Mutating a minibinder against ribosomal protein S1e

The target is ribosomal protein S1e from Candidatus Pacearchaeota, or possibly one domain of it: MALKLKKQVKKKFFPVEVPIANTEIGLFAGEIRELDNRYVKLDLTNQLKGKALELKLKINVDNNKANAKAIQIQLLGYYVRRAVRKGTDYCEDSFVAQIKDQRVRIKPLLVTRKRVTKKVLNGLRKSAKEKITDYVKDKKFDDLIVEIINGKIQREINIKLKKIYPLSLCEIRFFGIEELKEHEIYEKEHKSAEEKVEVEEKTLVKKKISRKKSAEE

The starting design is a 65-residue minibinder: DEEERLNELFFVARLLVYVFRKFNGRWPTKREFREMIPDERDFRESYAYLLKNGYLKEVDDDDNQ

This is the structural model for those sequences.
């Protein structure tokens, strides 16, 4: 059957499920498999929230069905530059945090209302890392993406940081999945398995191991 | 290209309304939606689409009607 080989011309919309919004996006392709491992970047402009956000989705195609999962969200760079230009100081950071369901990279951006000392900036940076890490630890990735879009996490962190020094901007410049390296994934899986076996052996070294071998008979 | 732009716009508009509803427990007003999509053309196209397809409902905006 050569129909596919001679019909590369017609593109159509395929429904791609987007779990984070409980809805679908239509994406153009000649066939659904073309979407697999593709990225979609969506500009989520919101003037009242102060900045344009870009949401990045990764498409997975399985069993002729496509879904797109959020993998990162970030501020567009031009908003950052305009926030810094008017007699203010800013600090940025980049750190990894463990959240409920995975490891993430978070890059806060803080702009002070007036120029401040380096001591104040360093205090803000350290406090922001601590407070953001504590804030996100019990939440899932998709819930945090939605909070960043809404602005809830930014407002909550700003309230805490105001106690140190007033900010004109408190934002999450980047939030995304921090990939584990292959050796880290391998070690985590083997370490967890070893710990489980070791605990069982320590607890029931005389009986359970013997009974386990007897049950195989 | 224009079809891709509209499809993306309509998805973004639905996402923003979904997020608004999740945190506010109500539909956004027309003014609130206008603030979500500042480009005039994008606003007009997405507002019409969302209303027509039931992704948005008209809510009174007494102060800015």
């Amino acid at each position: 059957m050569a129909l596919k080989l001679k019909k590369q011309v017609k593109k159509k919309f395929f429904p791609v499920e987007v779990p984070i919004a409980n809805t679908e996006i239509g994406l153009f392709a000649g066939e659904i498999r073309e979407l697999d491992n593709r990225y979609v970047k969506l500009d989520l402009t919101n003037q009242l929230k102060g900045k344009a956000l870009e949401l990045k989705l990764k498409i997975n195609v399985d069993n002729n069905k496509a879904n797109a999962k959020a993998i990162q969200i970030q501020l567009l760079g031009y908003y950052v530059r305009r926030a810094v230009r008017k007699g203010t100081d800013y600090c940025e950071d980049s750190f990894v945090a463990q959240i409920k369901d995975q490891r993430v990279r978070i890059k806060p951006l803080l702009v002070t209302r007036k120029r401040v000392t380096k001591k104040v900036l360093n205090g803000l940076r350290k406090s922001a890392k601590e407070k953001i890490t504590d804030y996100v630890k019990d939440k899932k990735f998709d819930d945090l993406i939605v909070e960043i879009i809404n602005g809830k996490i930014q407002r909550e962190i700003n309230i805490k940081l105001k106690k140190i020094y007033p900010l004109s901007l408190c934002e999450i410049r980047f939030f995304g999945i921090e990939e584990l390296k292959e050796h880290e994934i391998y070690e985590k899986e083997h370490k967890s398995a070893e710990e489980k076996v070791e605990v069982e052996e320590k607890t029931l070294v005389k009986k359970k191991i013997s009974r386990k071998k007897s049950a195989e008979e | 290209d224009e079809e891709e732009r509209l499809n993306e716009l309509f998805f973004v508009a639905r996402l923003l309304v979904y997020v608004f509803r999740k945190f506010n427990g109500r539909w956004p007003t027309k003014r609130e939606f206008r603030e979500m999509i500042p480009d005039e053309r994008d606003f007009r196209e997405s507002y019409a689409y969302l209303l027509k397809n039931g992704y948005l409902k008209e809510v009174d905006d007494d102060d800015n009607q």

The binder's first helix lies across target strands bearing Phe13, Val18, Ile25, Phe28 and Leu42, and reaches a helical patch around target Val146, Ile149 and Asn150. Its second helix and the following loop meet target Thr45, Gln47 and Leu48. All structures and effects here are computed from predicted complexes, and none is measured. Each variant is built on the running best, initially the starting design, and compared with it.

Binder Glu4, early in the first helix, rests against target Phe28. Introducing Glu4→Phe decreases predicted affinity. The new ring still meets Phe28, so pairing two aromatic residues apparently offers no advantage here.

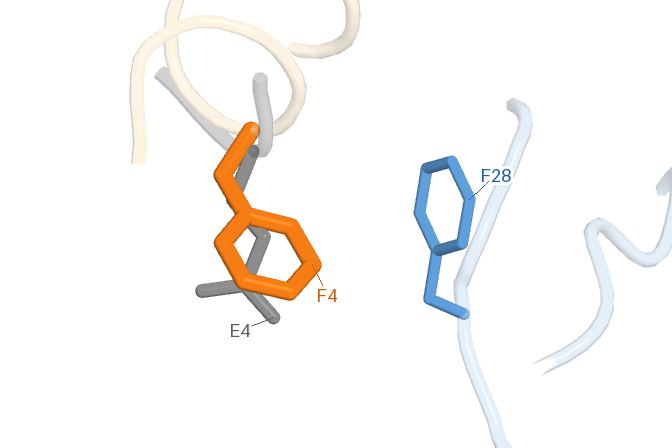
Glu4→Phe beside target Phe28, with the old side chain in gray, the new one in orange and the target in blue. These views use one predicted model apiece and draw its polar contacts as dashes; a bond that most other predictions lack is treated as absent in the text.

Glu8→Asp shortens a first-helix side chain that lies against target Leu42. For binding, this mutation is predicted to be strongly detrimental. Asp8 still touches Leu42, but binder Phe11 loses target Glu24 and binder Pro38 loses target Gln47. Aspartate holds its charge closer to the backbone and favors helices less, either of which may contribute.

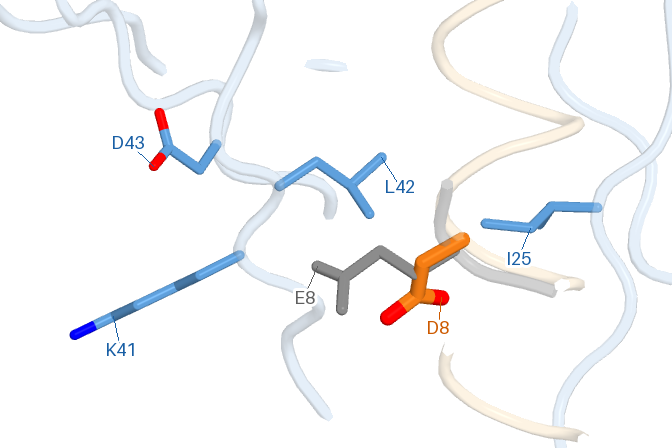
Glu8→Asp with target Ile25, Lys41, Leu42 and Asp43.

Met36→Thr alters a second-helix residue that only grazes target Thr45 and Asn46. The variant's modelled grip is looser than before. Thr36 brushes target Asn46 and Gln47, while binder Pro38 parts from Gln47. Threonine's branched side chain may sit less comfortably in the helix and disturb the adjoining loop.

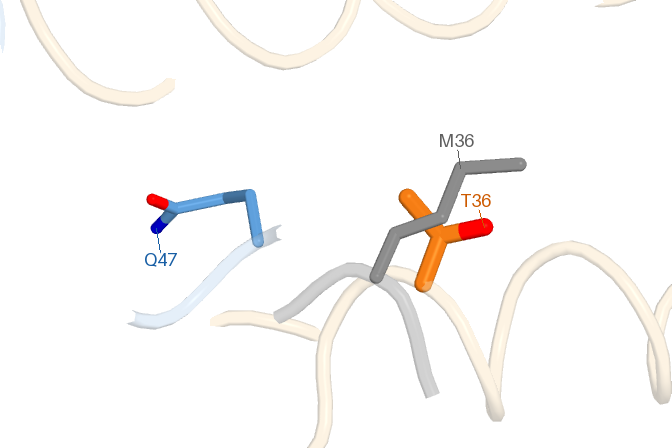
Met36→Thr beside target Gln47.

Binder Phe11, in the first helix, nestles among target Val18, Thr23, Glu24, Ile25 and Leu42. Introducing Phe11→Asn sharply decreases predicted affinity. The binder can no longer be placed reliably, so its new contacts are unknown. A small polar amide is probably a poor substitute for a ring on this largely hydrophobic surface.

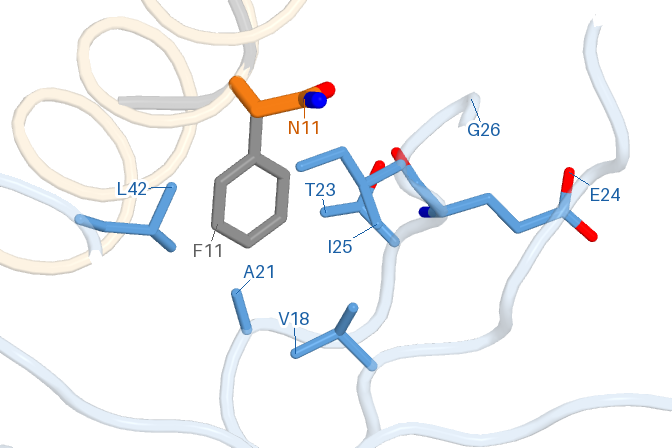
Phe11→Asn laid onto the earlier design's pose, among target Val18, Thr23, Ile25 and Leu42.

Phe23→Asp changes the far end of the first helix, where the ring contacts target Val146, Glu147, Asn150 and Lys152. The computed effect on binding is severely detrimental, and no trustworthy docking emerges. Aspartate removes a broad packing surface and would put a negative charge near target Glu147, both plausible costs.

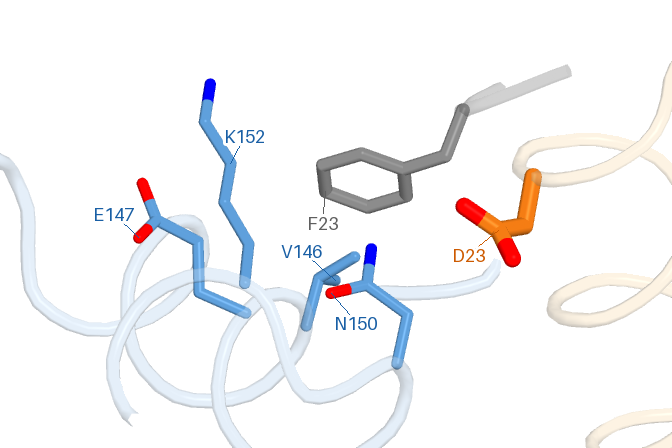
Phe23→Asp with target Val146, Glu147, Asn150 and Lys152.

Glu8→Ser returns to the position beside target Leu42. This variant's predicted grip is looser than that of the running best. Ser8 gives up Leu42 and only skims target Ile25. With both serine and aspartate falling short of glutamate, position 8 seems to prefer a longer side chain.

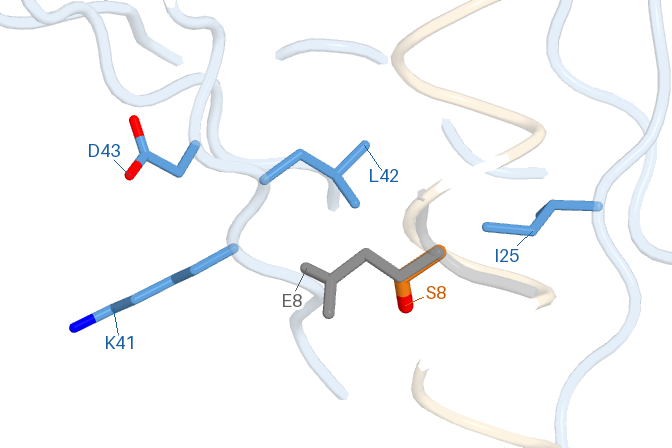
Glu8→Ser with target Ile25, Lys41, Leu42 and Asp43.

The next variant combines Glu4→Tyr, Asn7→Leu and Phe11→Lys in the first helix. Beforehand, Glu4 meets target Phe28, Asn7 touches target Phe13 and hydrogen-bonds to the backbone of target Gly26, and Phe11 covers the patch around target Ile25. Introducing the three greatly decreases expected affinity and leaves the binder's placement uncertain. Leucine's side chain cannot make that hydrogen bond, and lysine brings charge to a hydrophobic patch, but their costs cannot be separated.

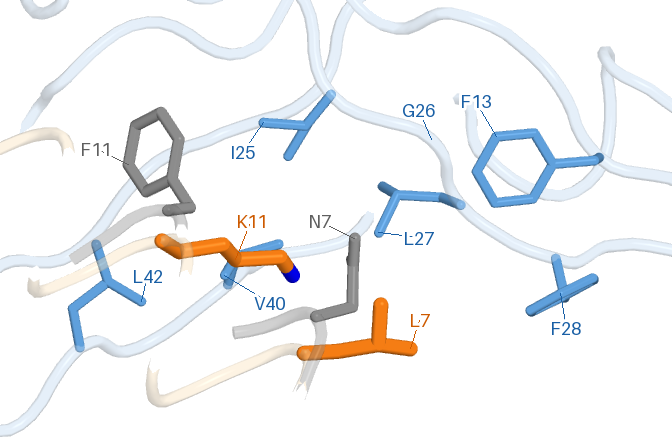
Phe11→Lys and Asn7→Leu with target Phe13, Ile25, Gly26 and Leu42.

Glu35→Tyr replaces a second-helix residue that leans on target Leu48. For binding, it is predicted to be highly detrimental. There is no dependable complex to inspect, though the ring may be too bulky, or the lost negative charge may matter near target Lys49.

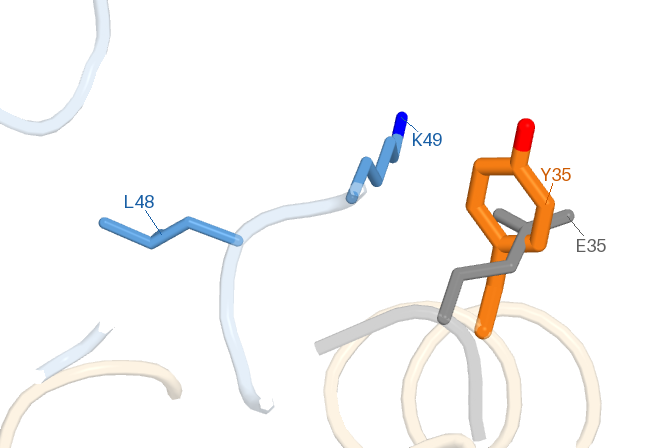
Glu35→Tyr beside target Leu48 and Lys49.

Glu8→Arg, Phe11→Met and Val19→Thr come together in the first helix. Glu8 and Phe11 share target Leu42, while Val19 sits against target Val146, Ile149 and Asn150. The variant's computed grip is far looser, with no reliable binding geometry. Threonine may put an unwelcome hydroxyl into a mostly nonpolar contact, but this variant cannot assign blame to any one mutation.

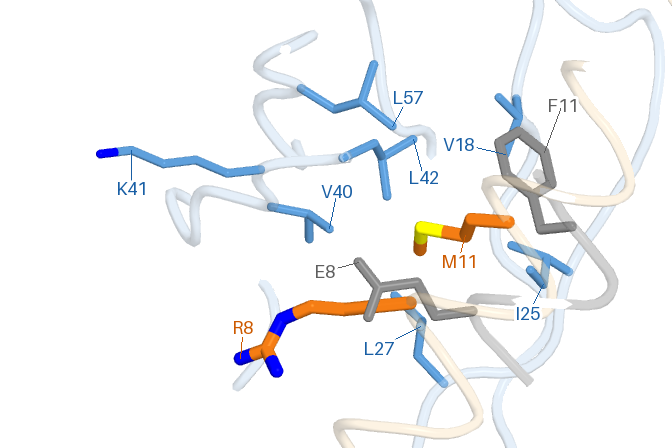
Phe11→Met and Glu8→Arg with target Val18, Ile25, Lys41 and Leu42.

Phe11→Met now appears alone, replacing the ring that spans target Val18, Thr23, Glu24, Ile25 and Leu42. Introducing it decreases predicted affinity, though less than asparagine does. Met11 keeps the hydrophobic partners but loses Thr23 and Glu24. A flexible nonpolar chain seems to do only part of the ring's job. The milder loss also suggests that the other mutations add to the preceding variant's decline.

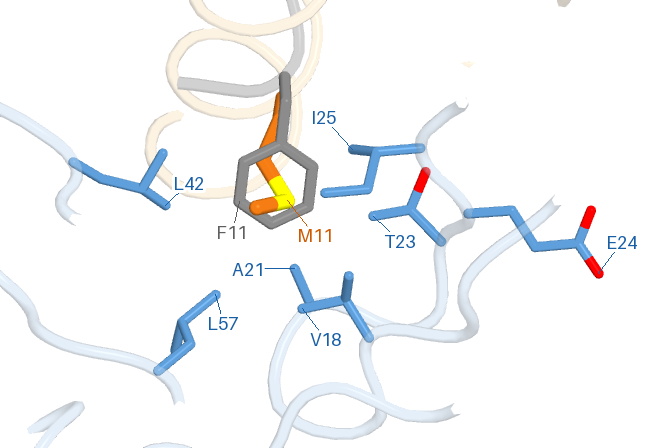
Phe11→Met among target Val18, Thr23, Glu24, Ile25 and Leu42.

Phe11→Leu, Lys22→Val and Phe23→Asn replace the rings on the target's strands and helical patch, along with a first-helix lysine that lightly touches target Asp143 and Val146. The combination is very detrimental to modelled binding. The binder shifts, taking Leu11 to target Val40 and Ala68, while Val22 and Asn23 make only glancing contacts. A new salt bridge between binder Glu4 and target Arg38 does not make up the loss. The two rings may help hold the helix in register.

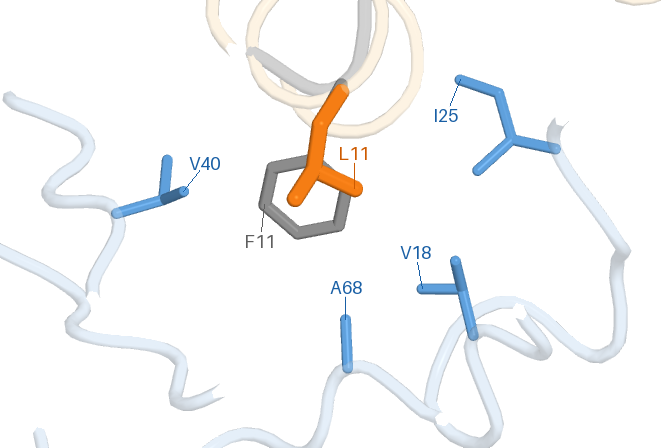
Phe11→Leu with target Val18, Ile25, Val40 and Ala68, the old binder laid onto the new pose.

Tyr18→Phe removes the hydroxyl from a first-helix ring that touches target Ala21. The variant's predicted grip is about as tight as before. Phe18 keeps that contact, suggesting that the hydroxyl contributes little. The running best retains tyrosine.

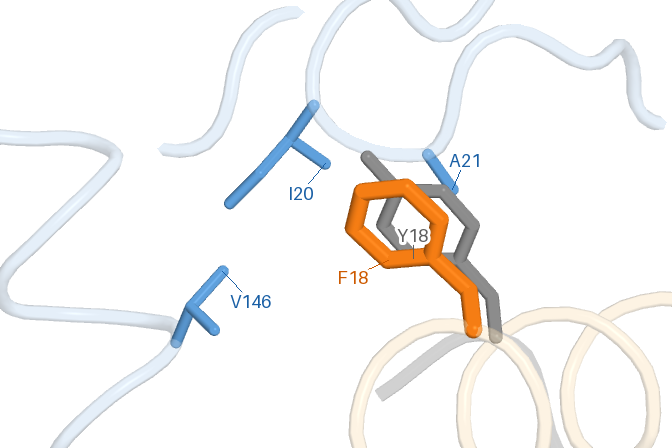
Tyr18→Phe with target Ile20, Ala21 and Val146.

Glu3→Val, Met36→Asn and Pro38→Leu span both helices and the loop. Glu3 grazes target Phe13 and Phe28, Met36 grazes target Thr45 and Asn46, and Pro38 rests on target Thr45 and Gln47. Introducing them decreases computed affinity by a large margin. The binder moves, Asn36 hydrogen-bonds to the backbone of target Asp43, and neither Val3 nor Leu38 finds a lasting partner. Losing proline's rigidity may contribute, although that mutation is not tested alone.

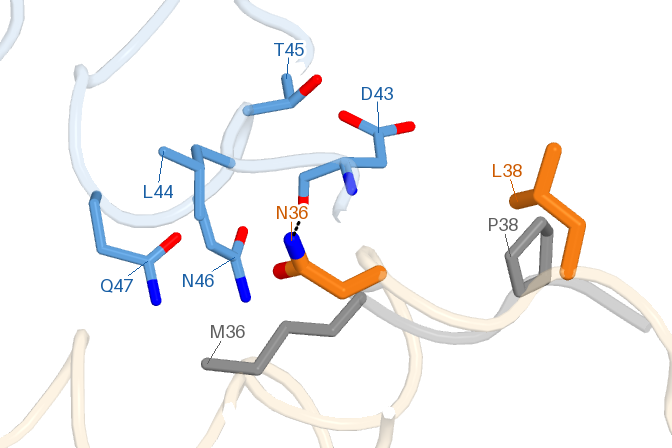
Met36→Asn and Pro38→Leu with target Asp43, Thr45, Asn46 and Gln47, the old binder laid onto the new pose.

Asn7→Ser shrinks the residue that touches target Phe13 and hydrogen-bonds to the backbone of target Gly26. For binding, the mutation is predicted to be beneficial, and this variant becomes the running best. Ser7 preserves the bond to Gly26, while binder Arg14 trades a hydrogen bond to the backbone of target Glu24 for packing against target Thr23. A smaller polar group may let the helix settle more comfortably against the strand.

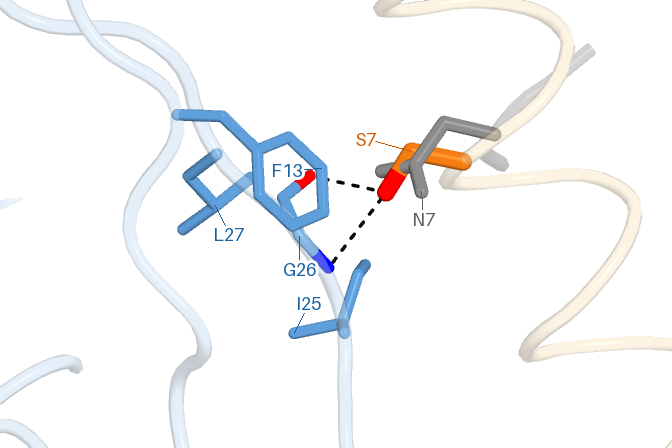
Asn7→Ser with target Phe13, Ile25, Gly26 and Leu27.

With Ser7 in place, the next variant adds Phe11→Met, Glu35→Asp and Pro38→Asp. In the running best, Phe11 contacts target Val18, Thr23, Ile25, Leu42 and Leu57, Glu35 shares a backbone hydrogen bond with target Gln47, and Pro38 lies against that same glutamine. The variant's expected grip is no appreciably tighter or looser, so it is not carried forward. Met11 keeps most of the patch, Asp35 forms a salt bridge with target Lys49, and Asp38 makes a backbone hydrogen bond with target Asn46. These gains may offset the cost that methionine shows alone.

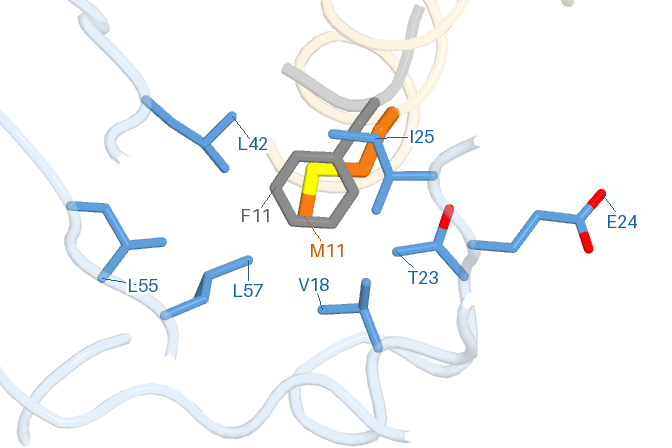
Phe11→Met among target Val18, Ile25, Leu42, Leu55 and Leu57.

Glu3→Pro, Glu8→Arg and Ile37→Phe are also made on the Ser7 design. Here Glu3 touches target Phe28, Glu8 touches target Leu42, and Ile37, in the loop, has no consistent partner. Introducing the three increases predicted affinity, and all join the running best. Pro3 stays on Phe28, near the start of the helix, where proline is usually tolerated. Arg8 keeps Leu42 and adds a hydrogen bond to the backbone of target Lys41. Phe37 reaches target Gln47, as do binder Val12 and Leu16. The extra bond and packing plausibly help, but no single mutation can take the credit, and Arg8 also occurs in an earlier variant that fares badly.

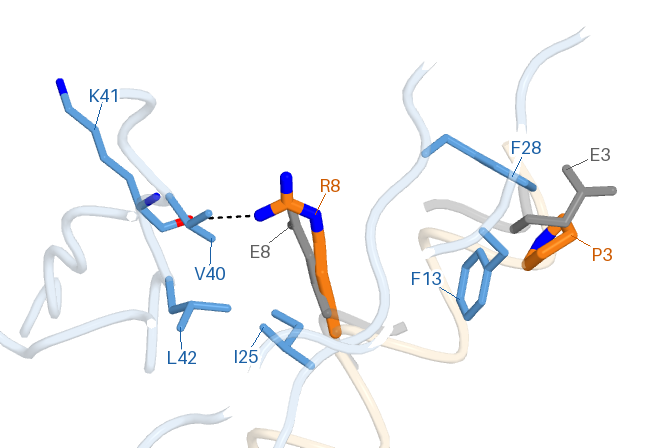
Glu8→Arg and Glu3→Pro with target Phe13, Phe28, Lys41 and Leu42.

Lys30→Arg changes a second-helix residue that makes no persistent contact with the target. For binding, it is predicted to be about neutral, and lysine stays. Arg30 finds no partner either, as might be expected of a swap that preserves charge away from the interface.

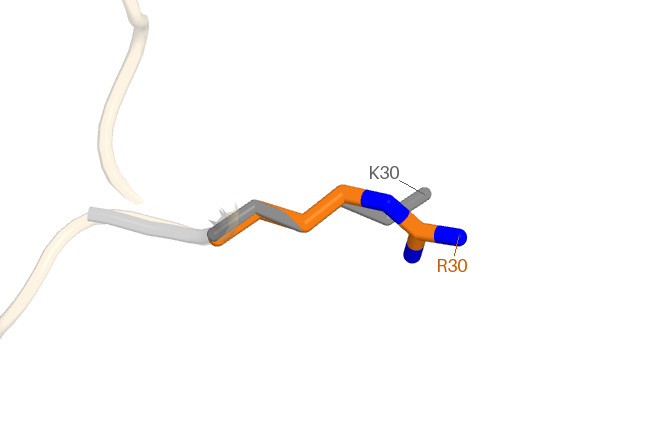
Lys30→Arg, with no target residue near enough to draw.

The best design overall carries Glu3→Pro, Asn7→Ser, Glu8→Arg and Ile37→Phe. Its interface is confidently modelled, and it is predicted to bind far better than the starting design. Its sequence is: DEPERLSRLFFVARLLVYVFRKFNGRWPTKREFREMFPDERDFRESYAYLLKNGYLKEVDDDDNQ

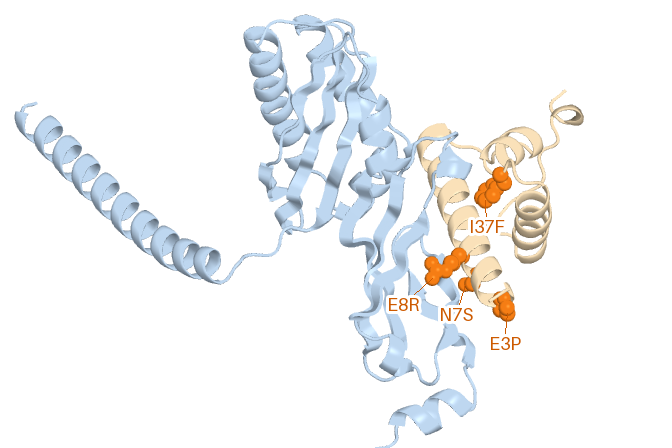
The final complex, with the target in pale blue, the binder in pale orange and the side chains that differ from the start as orange spheres.

For this target, the predictions favor a helix with two aromatic anchors: binder Phe11 on target Val18, Ile25, Leu42 and Leu57, and binder Phe23 on target Val146, Glu147, Asn150 and Lys152. Between them, binder Val12, Leu15 and Val19 supply nonpolar packing, and position 18 accepts tyrosine or phenylalanine. Binder position 7 does best with a small polar side chain that bonds to the backbone of target Gly26, and position 8 with a long one that lies along target Leu42.

Around that core, the predictions favor an acidic residue at binder position 35, near target Lys49, and support Pro3, Arg8 and Phe37 as a set. They disfavor polar or charged replacements for either anchor, short side chains at position 8, phenylalanine at 4, tyrosine at 35 and threonine at 36.